The target is an addiction module toxin of the RelE family from the Parcubacteria group, or possibly one domain of it. The site is a largely helical surface that brings together the N-terminal part of the chain and its C-terminal end. The binder is an antibody Fv.

Target sequence: MKIVILFTVHTFLDKLDAPVRSEAYKLLDLLEQYGHSLSMPVAKPIGGGLWELRLTGRPQIRMLYSFCDGFPVVVIALQKQRSALPQSAIELAKRRFSEYCK

Starting design: VH: EVQLQQSGPELVQPGASVKISCKTSGYTFTVRDMHWVKQSHGKSLEWIGGIYPGDNQKSYKQSFKDKATLTVDKSSSTAYMELNSLTSEDSAVYYCATISRDYWGQGTLVTVSA VL: DILLTQSPAILSVSPGERVSFSCRASQSISSRLHWFQQRINGSPRLLIEYANKLESGIPSRFSGSGSGTDFTLTINSVESEDIADYYCQQTLELTMTFGSGTKLEIK

Co-folded model of the target and the binder:
């Protein structure tokens, strides 16, 4: 299926060590293949139509996405520092998505 | 209607700099990446770099890191590319294009005279 | 960088014929391969995204296929307006790359 990955996500991933970057892109491949069918442990809904892709291990990477016209749009990538996502990252993701998918 | 309107052709001397503009309309400027592409005579398309206006994050192809500088002006919804230290190898048509490459500017011809 | 090899460099066909354009990647790029048309004095025009997704407003005679390393653009019945250069592009990685192009000529 179609997948849109914002440039800011690509630039974040490009800074990761090669093995970690490869695993993150494999998660994006799964999202491209499964879309809405992707679920735990790989994908978790976080409310308001927003989802997170979950790279477990060290470092823990999260990529936030939502669906526009049936295709996923990935708007933020971050390294998880605590057990919960920062509320500021969630709000930024919602804002970016709403501006993208008008 | 989405439009990307580029500045006009440039005839410049070797060693000079040129700044190409790409004025956008018809979409939210800060949410979509802007990419720049070089097309030399003889047709190769070459990605120069991209910029995300929302946070000003940018990246360049390695061969262009010392050649090109990408900037944006959010208030005018305009992206810019500056090319420095021009040589004849920089003579080309330069395009701006959106993240999905579904919208392209009309191109800007840069000619570096000997 | 991921190399995209397009072949042949020139296709010369008669109106109404089926024509296919080849693009091969130096490594697997999944389905993140896109096709562009560029008419003389024109900007590139997106035809196909993600190997096989036809862009809105593009005639149905255009189609794309492939995944991994081998990709094909097909025009089922060539028309005179299809005279152009055709490029493939990959977007697997941050550094995007284009193929060298295939020129379509109509006899």
């Amino acid at each position: 299926m179609k997948i849109v990955i914002l440039f800011t996500v690509h630039t974040f991933l490009d800074k990761l060590d090669a093995p970690v970057r490869s695993e993150a892109y494999k998660l994006l491949d799964l999202l491209e293949q499964y879309g809405h069918s992707l679920s735990m442990p790989v994908a978790k809904p976080i409310g308001g139509g927003l989802w997170e892709l979950r790279l477990t291990g060290r470092p823990q990477i999260r990529m936030l996405y939502s669906f526009c016209d049936g295709f996923p749009v990935v708007v933020i990538a971050l390294q998880k520092q605590r057990s919960a996502l920062p509320q500021s990252a969630i709000e930024l993701a919602k804002r970016r998505f709403s501006e993208y998918c008008k | 209607e989405v439009q990307l309107q580029q500045s006009g052709p440039e005839l410049v001397q070797p060693g000079a700099s040129v700044k190409i503009s790409c004025k956008t309309s018809g979409y939210t400027f800060t949410v979509r990446d802007m990419h720049w592409v070089k097309q030399s005579h003889g047709k190769s398309l070459e990605w120069i770099g991209g910029i995300y206006p929302g946070d000003n994050q940018k990246s360049y192809k390695q061969s262009f890191k010392d050649k090109a500088t990408l900037t944006v002006d959010k208030s005018s919804s305009t992206a810019y590319m500056e090319l420095n230290s021009l040589t004849s190898e920089d003579s080309a048509v330069y395009y701006c294009a959106t993240i999905s490459r579904d919208y392209w500017g009309q191109g800007t011809l840069v000619t570096v005279s000997a | 960088d991921i190399l995209l090899t397009q072949s042949p460099a020139i296709l010369s066909v008669s109106p109404g014929e089926r024509v296919s354009f080849s693009c091969r990647a130096s490594q697997s790029i999944s389905s993140r391969l896109h096709w562009f048309q560029q008419r003389i004095n024109g900007s590139p025009r997106l035809l196909i995204e993600y190997a096989n997704k036809l862009e809105s407003g593009i005639p149905s005679r255009f189609s794309g296929s492939g995944s991994g390393t081998d990709f094909t653009l097909t025009i089922n019945s060539v028309e005179s307006e299809d005279i152009a250069d055709y490029y493939c592009q990959q977007t697997l990685e941050l550094t995007m790359t284009f193929g060298s192009g295939t020129k379509l000529e109509i006899k």

All structures and binding outcomes described here come from computational prediction, not from measurement. Binder residues carry the prefix VH or VL, and unprefixed residues belong to the target. Numbering runs sequentially along each chain. Each trial is compared with the baseline, the best design up to that point.

Trial 1 combines VH Q57E with VL E93Q, and the variant's predicted grip is looser than before. In the baseline, VH Gln57 in CDR-H2 hydrogen-bonds to Thr11 and rests against it, while VL Glu93 in CDR-L3 makes no consistent contact. The variant has no reliable pose, so the loss cannot be traced to either edit. The starting design remains the baseline.

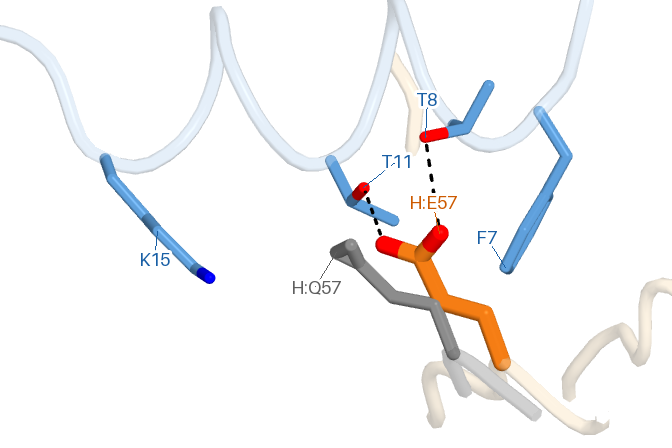
VH Q57E near Phe7, Thr8, Thr11 and Lys15, with the old side chain gray, the new one orange and target residues blue. In every panel, a dashed line is a polar contact in that particular model; the text follows the consensus of the predictions, so the two can differ.

Trial 2 joins VH Q57E to VL L92Y and L94F, and predicted binding improves. VH Glu57 stays against Thr11 but hydrogen-bonds to Thr8. In CDR-L3, VL Leu92 only grazes His10 and Tyr25, whereas VL Tyr92 reaches Asp29 and forms a hydrogen bond that leucine cannot offer. VL Phe94 keeps the leucine's contacts with Phe7, His10 and Asp14 but leaves Thr11. The new bond may contribute, although no edit is isolated. All three are carried forward.

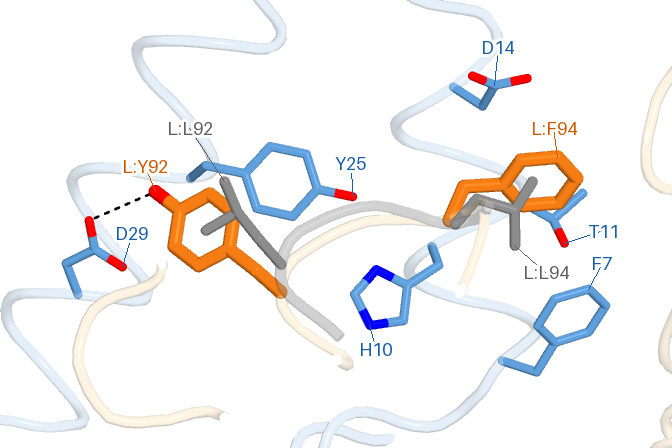
VL L94F and L92Y with Phe7, His10, Asp14, Tyr25 and Asp29.

In trial 3, VH D33E, VH E57D and VL R32P together are strongly unfavorable for predicted binding. No dependable pose emerges. In the baseline, VH Asp33 in CDR-H1 hydrogen-bonds to the Phe7 backbone, VH Glu57 bonds to Thr8, and VL Arg32 in CDR-L1 forms salt bridges with Asp29 and Glu32. Proline cannot make those bridges, and altering the length of either acid could misplace its carboxylate. The edits are discarded.

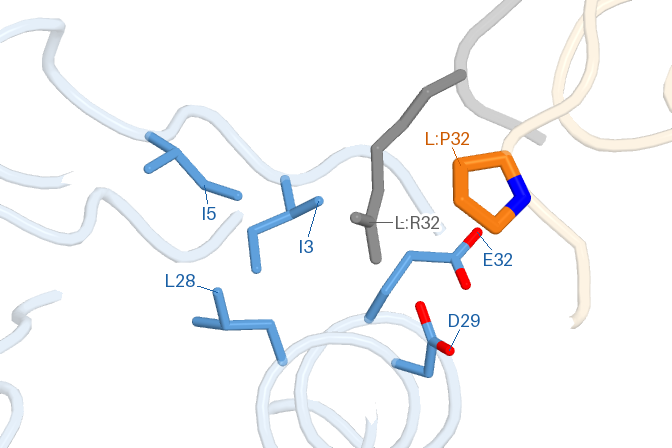
VL R32P beside Ile3, Leu28, Asp29 and Glu32.

Trial 4 pairs VH D55N with VL Y92L, and modelled target engagement falls sharply. The edits remove both the charge with which VH Asp55 in CDR-H2 pairs with Arg96 and the hydroxyl that VL Tyr92 presents to Asp29. Either loss could matter, and the pose is too uncertain to separate them. The baseline stands.

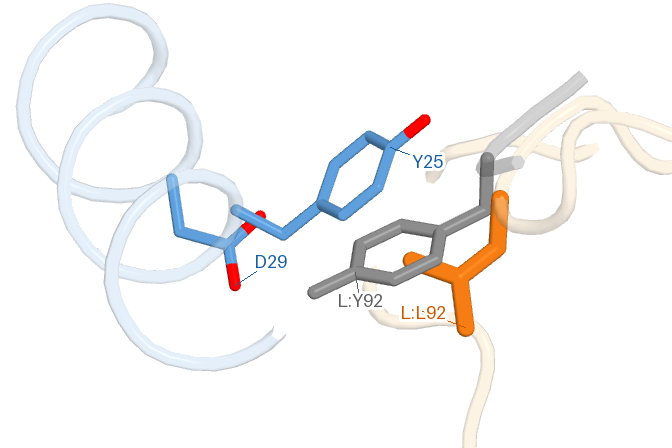
VL Y92L near Tyr25 and Asp29.

Trial 5 makes VH D55F alone, and the predicted grip is far looser, with no reliable pose. A bulky, uncharged ring replaces the salt-bridge partner of Arg96. The result suggests that this position needs the negative charge, a compact side chain, or both. VH Asp55 is retained.

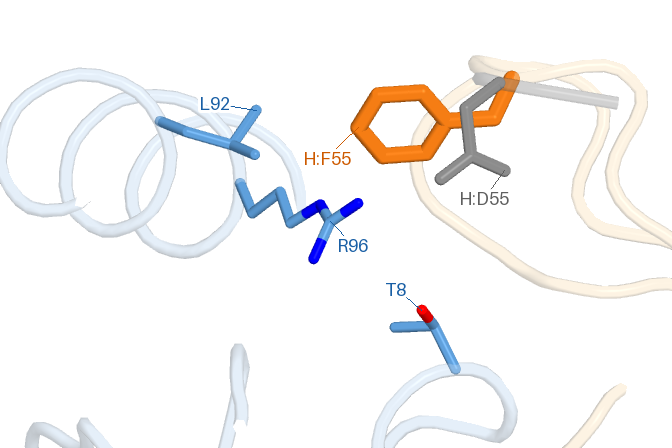
VH D55F laid onto the earlier design's pose, with Thr8, Leu92 and Arg96.

In trial 6, VL S30Y worsens predicted binding markedly. VL Ser30 in CDR-L1 hydrogen-bonds to Glu32. Tyrosine also has a hydroxyl, but holds it much farther from the backbone, probably too far to reproduce the bond. The variant cannot be placed with confidence and is dropped.

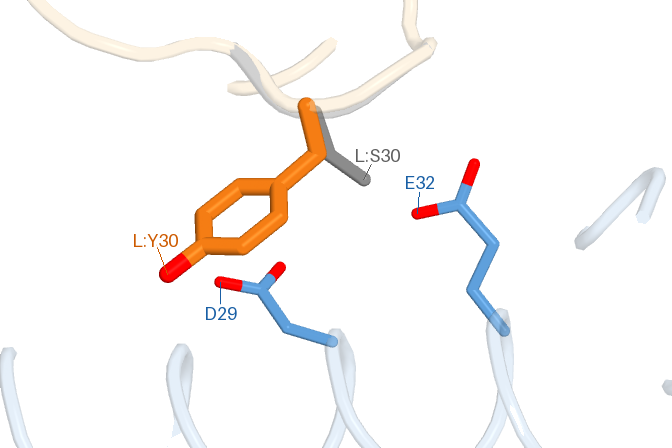
VL S30Y laid onto the earlier design's pose, with Asp29 and Glu32.

Trial 7 tests VL E93R, which is strongly favorable for predicted binding. VL Glu93 only brushes His10 and Tyr25, whereas the arginine lies against Tyr25 and forms a salt bridge with Asp14. Reversed charge and longer reach plausibly outweigh the nearby positive charge of Arg21. Elsewhere, VH Arg32 gains contact with Tyr100, and VH Tyr52 gains contact with Phe7 while losing a hydrogen bond to Arg96. The variant becomes the baseline.

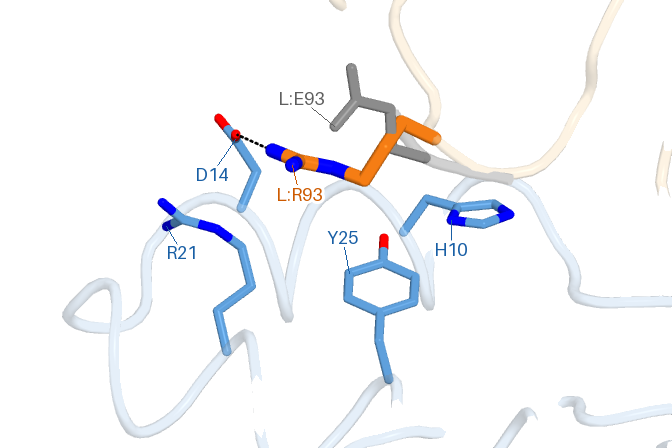
VL E93R among His10, Asp14, Arg21 and Tyr25.

Trial 8 introduces VL S31K in CDR-L1, and modelled engagement is comparable to the baseline. Serine and lysine alike make only marginal contact with Glu32. The added positive charge forms no salt bridge, which may be why it brings no benefit. VL Ser31 is kept.

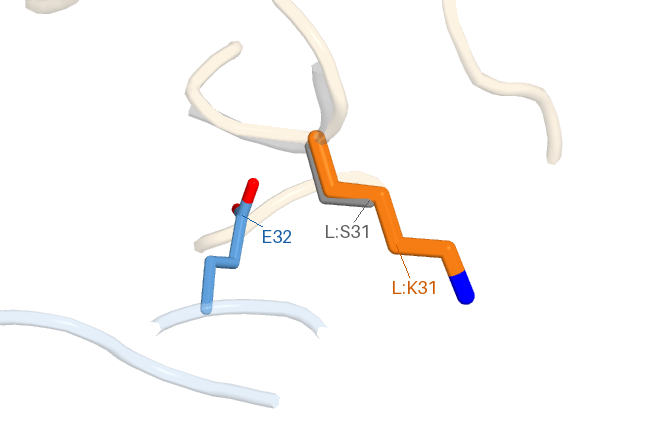
VL S31K next to Glu32.

Trial 9 combines VH S100E with VL R93Q, and the predicted grip loosens. VH Ser100 in CDR-H3 has no stable contact, while the glutamate gains a salt bridge to Lys2 and a hydrogen bond to Tyr100. VL Gln93, however, gives up the Asp14 bridge and only skims His10 and Tyr25. Given trial 7, losing the arginine is the likelier cause, although the edits are not separated. Neither is adopted.

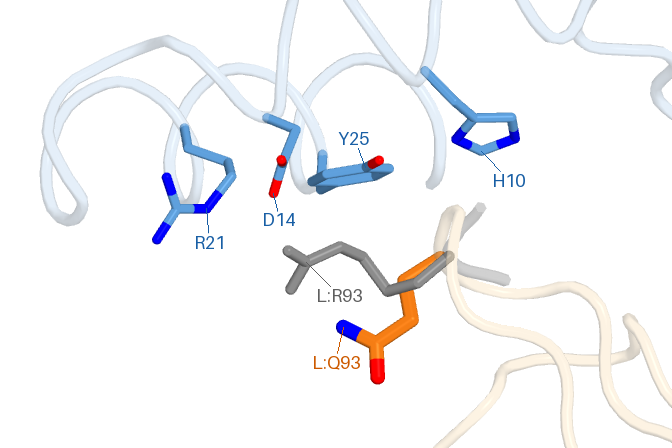
VL R93Q with His10, Asp14, Arg21 and Tyr25.

In trial 10, VH R32Y with VL Y92F makes predicted binding much worse, leaving no trustworthy pose. In the baseline, VH Arg32 in CDR-H1 lies against Tyr100 and hydrogen-bonds to its backbone, and VL Tyr92 contacts Tyr25 and bonds to Asp29. Phenylalanine keeps the ring but lacks the hydroxyl for that bond, though the VH edit could equally be responsible. The baseline is unchanged.

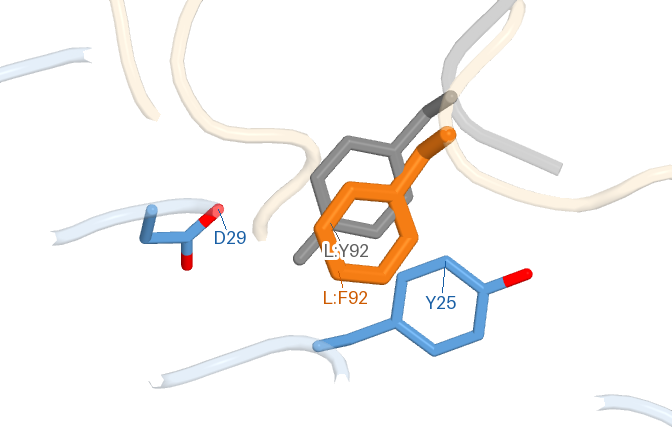
VL Y92F beside Tyr25 and Asp29.

In trial 11, VL Y50M and F94T are jointly favorable for predicted binding. In CDR-L2, VL Tyr50 contacts Lys2 and Ile3 and bonds to the Ile3 backbone; the methionine keeps Lys2 and trades Ile3 for Glu32. VL Thr94 preserves the contacts with Phe7, His10 and Asp14 and adds a hydrogen bond to Asp14, so a small polar residue may suit this partly charged patch. Hydrogen bonds also appear between VH Asp33 and the Phe7 backbone, and between the VL Ser31 backbone and Glu32. Neither edit can be credited alone, and both enter the baseline.

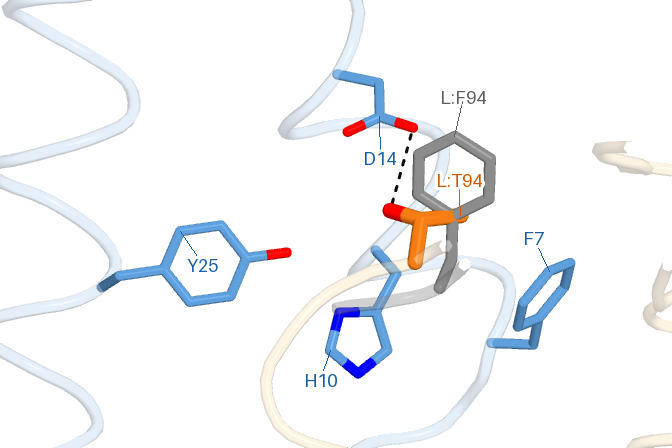
VL F94T with Phe7, His10, Asp14 and Tyr25.

Trial 12 makes VH G50L, Y52E and S59F in CDR-H2, and modelled engagement is greatly reduced. In the baseline, VH Gly50 and VH Ser59 border Phe7, while VH Tyr52 lies against Leu6, Thr8 and Arg96. The larger side chains may crowd Phe7, and glutamate removes an aromatic surface, but no reliable pose is available to confirm either explanation. The edits are dropped.

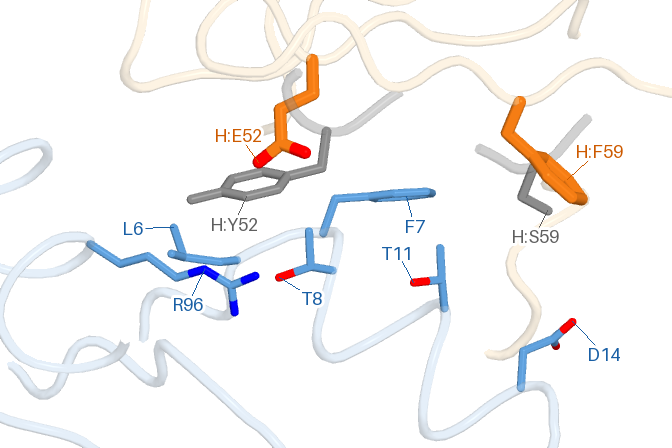
VH Y52E and S59F near Leu6, Phe7, Thr8 and Arg96.

Trial 13 pairs VH G50W with VL Y92H, and the predicted grip is much looser. Tryptophan adds considerable bulk where glycine just meets Phe7, and histidine may be too short to reach Asp29 as VL Tyr92 does. The pose is unresolved and the causes remain entangled. The baseline stands.

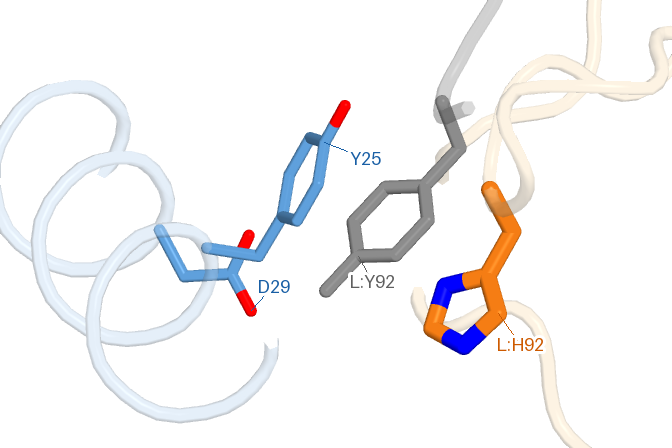
VL Y92H laid onto the earlier design's pose, with Tyr25 and Asp29.

In trial 14, VL S30K worsens predicted binding. The serine's hydrogen bond to Glu32 disappears, and the lysine rests against Asp29 without forming a salt bridge. Together with trial 6, this suggests that a short hydrogen-bond donor fits here better than a long side chain, even one of complementary charge. VL Ser30 is retained.

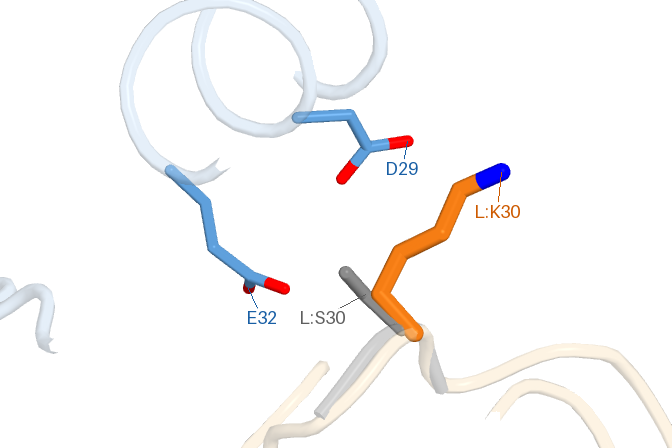
VL S30K beside Asp29 and Glu32.

Trial 15 tests VL R32K, which is strongly unfavorable for predicted binding and yields no dependable pose. VL Arg32 contacts Ile3, hydrogen-bonds to the Leu28 backbone and bridges both Asp29 and Glu32. Lysine keeps the charge, but its single amino group probably cannot serve all the partners of the broad guanidinium group. The arginine stays.

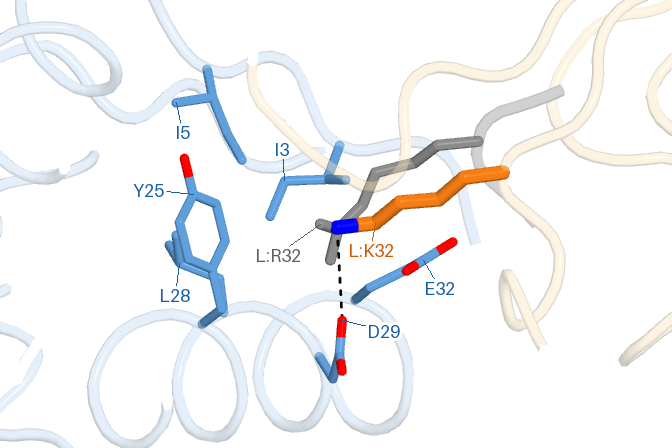
VL R32K among Ile3, Leu28, Asp29 and Glu32.

Trial 16 combines VH V31L, R32K and K58I, and modelled engagement drops steeply. In CDR-H1, VH Leu31 keeps the valine's contact with Glu99 and adds Arg96, but VH Lys32 largely loses the arginine's contact with Tyr100. VH Thr28 also loses its hydrogen bond to Lys102. VH position 58 stays at the fringe of Phe7 and Thr11. A weaker hold on the target's C-terminal end is a plausible cause, and none of the edits is kept.

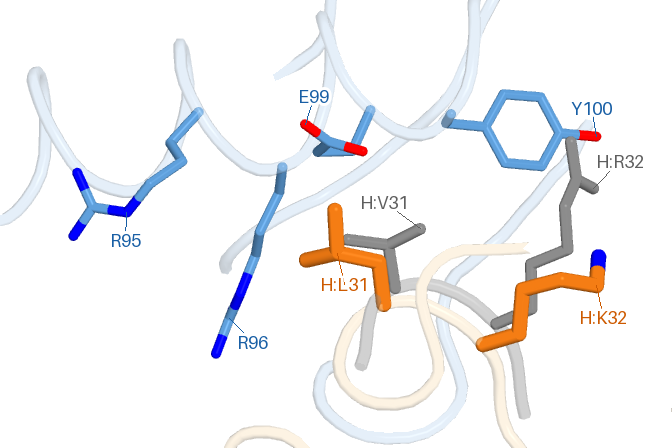
VH V31L and R32K with Arg96, Glu99 and Tyr100.

Trial 17 makes VL T94Y, and the predicted grip is far looser. Like threonine, the tyrosine contacts Phe7, His10 and Asp14 and hydrogen-bonds to Asp14, so its own contacts do not explain the result. Nearby, VH Trp47 and VL Met96 lose Phe7, and VH Asp33 loses its backbone bond, although VH Tyr52 gains Phe7 and VL Arg93 regains the Asp14 bridge. The ring may disturb the fit around Phe7, but phenylalanine was accommodated here in earlier baselines. VL Thr94 is retained.

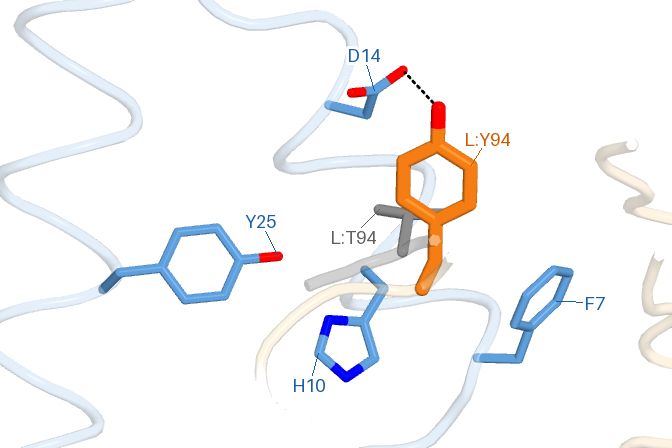
VL T94Y with Phe7, His10, Asp14 and Tyr25.

The best design is the trial 11 variant, which differs from the start by VH Q57E and VL Y50M, L92Y, E93R and L94T. It is predicted to bind far better than the starting design, and its interface is modelled with confidence.

Final design: VH: EVQLQQSGPELVQPGASVKISCKTSGYTFTVRDMHWVKQSHGKSLEWIGGIYPGDNEKSYKQSFKDKATLTVDKSSSTAYMELNSLTSEDSAVYYCATISRDYWGQGTLVTVSA VL: DILLTQSPAILSVSPGERVSFSCRASQSISSRLHWFQQRINGSPRLLIEMANKLESGIPSRFSGSGSGTDFTLTINSVESEDIADYYCQQTYRTTMTFGSGTKLEIK

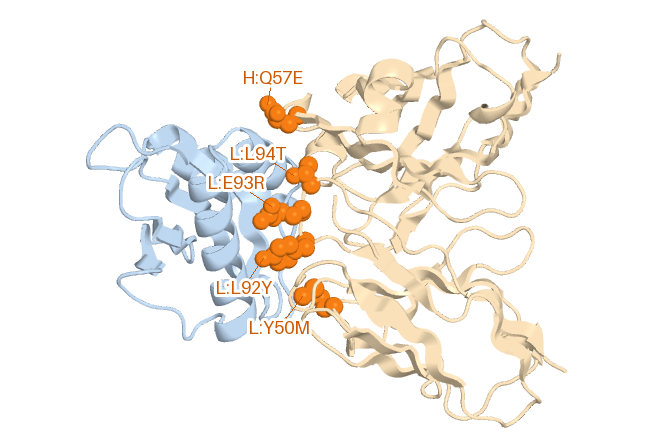
The whole final complex, with the target pale blue, the binder pale orange and side chains that differ from the start shown as orange spheres.

For this target, the predictions favor a binder that encloses Phe7 and supplies polar partners of the right length around it. Phe7 sits among VH Asp33, His35, Trp47 and Ser59 and VL Thr94 and Met96. The acidic pair Asp29 and Glu32 is best met by arginine at VL 32 and serine at VL 30, while Arg96 favors aspartate at VH 55. Arginine at VL 93 gives the clearest single-edit gain; in the final model it lies against Tyr25, without its earlier Asp14 bridge, and threonine at VL 94 bonds to Asp14. Tyrosine at VL 92 for Asp29, arginine at VH 32 for Tyr100, glutamate at VH 57 for Thr11 and Lys15, and methionine at VL 50 are supported only through combined edits.

The predictions disfavor long side chains at VL 30, lysine at VL 32, phenylalanine at VH 55, tyrosine at VL 94 and, less certainly, added bulk at VH 50. Complementary charge alone is not expected to suffice, because the favored side chains also have the reach and shape to meet their partners.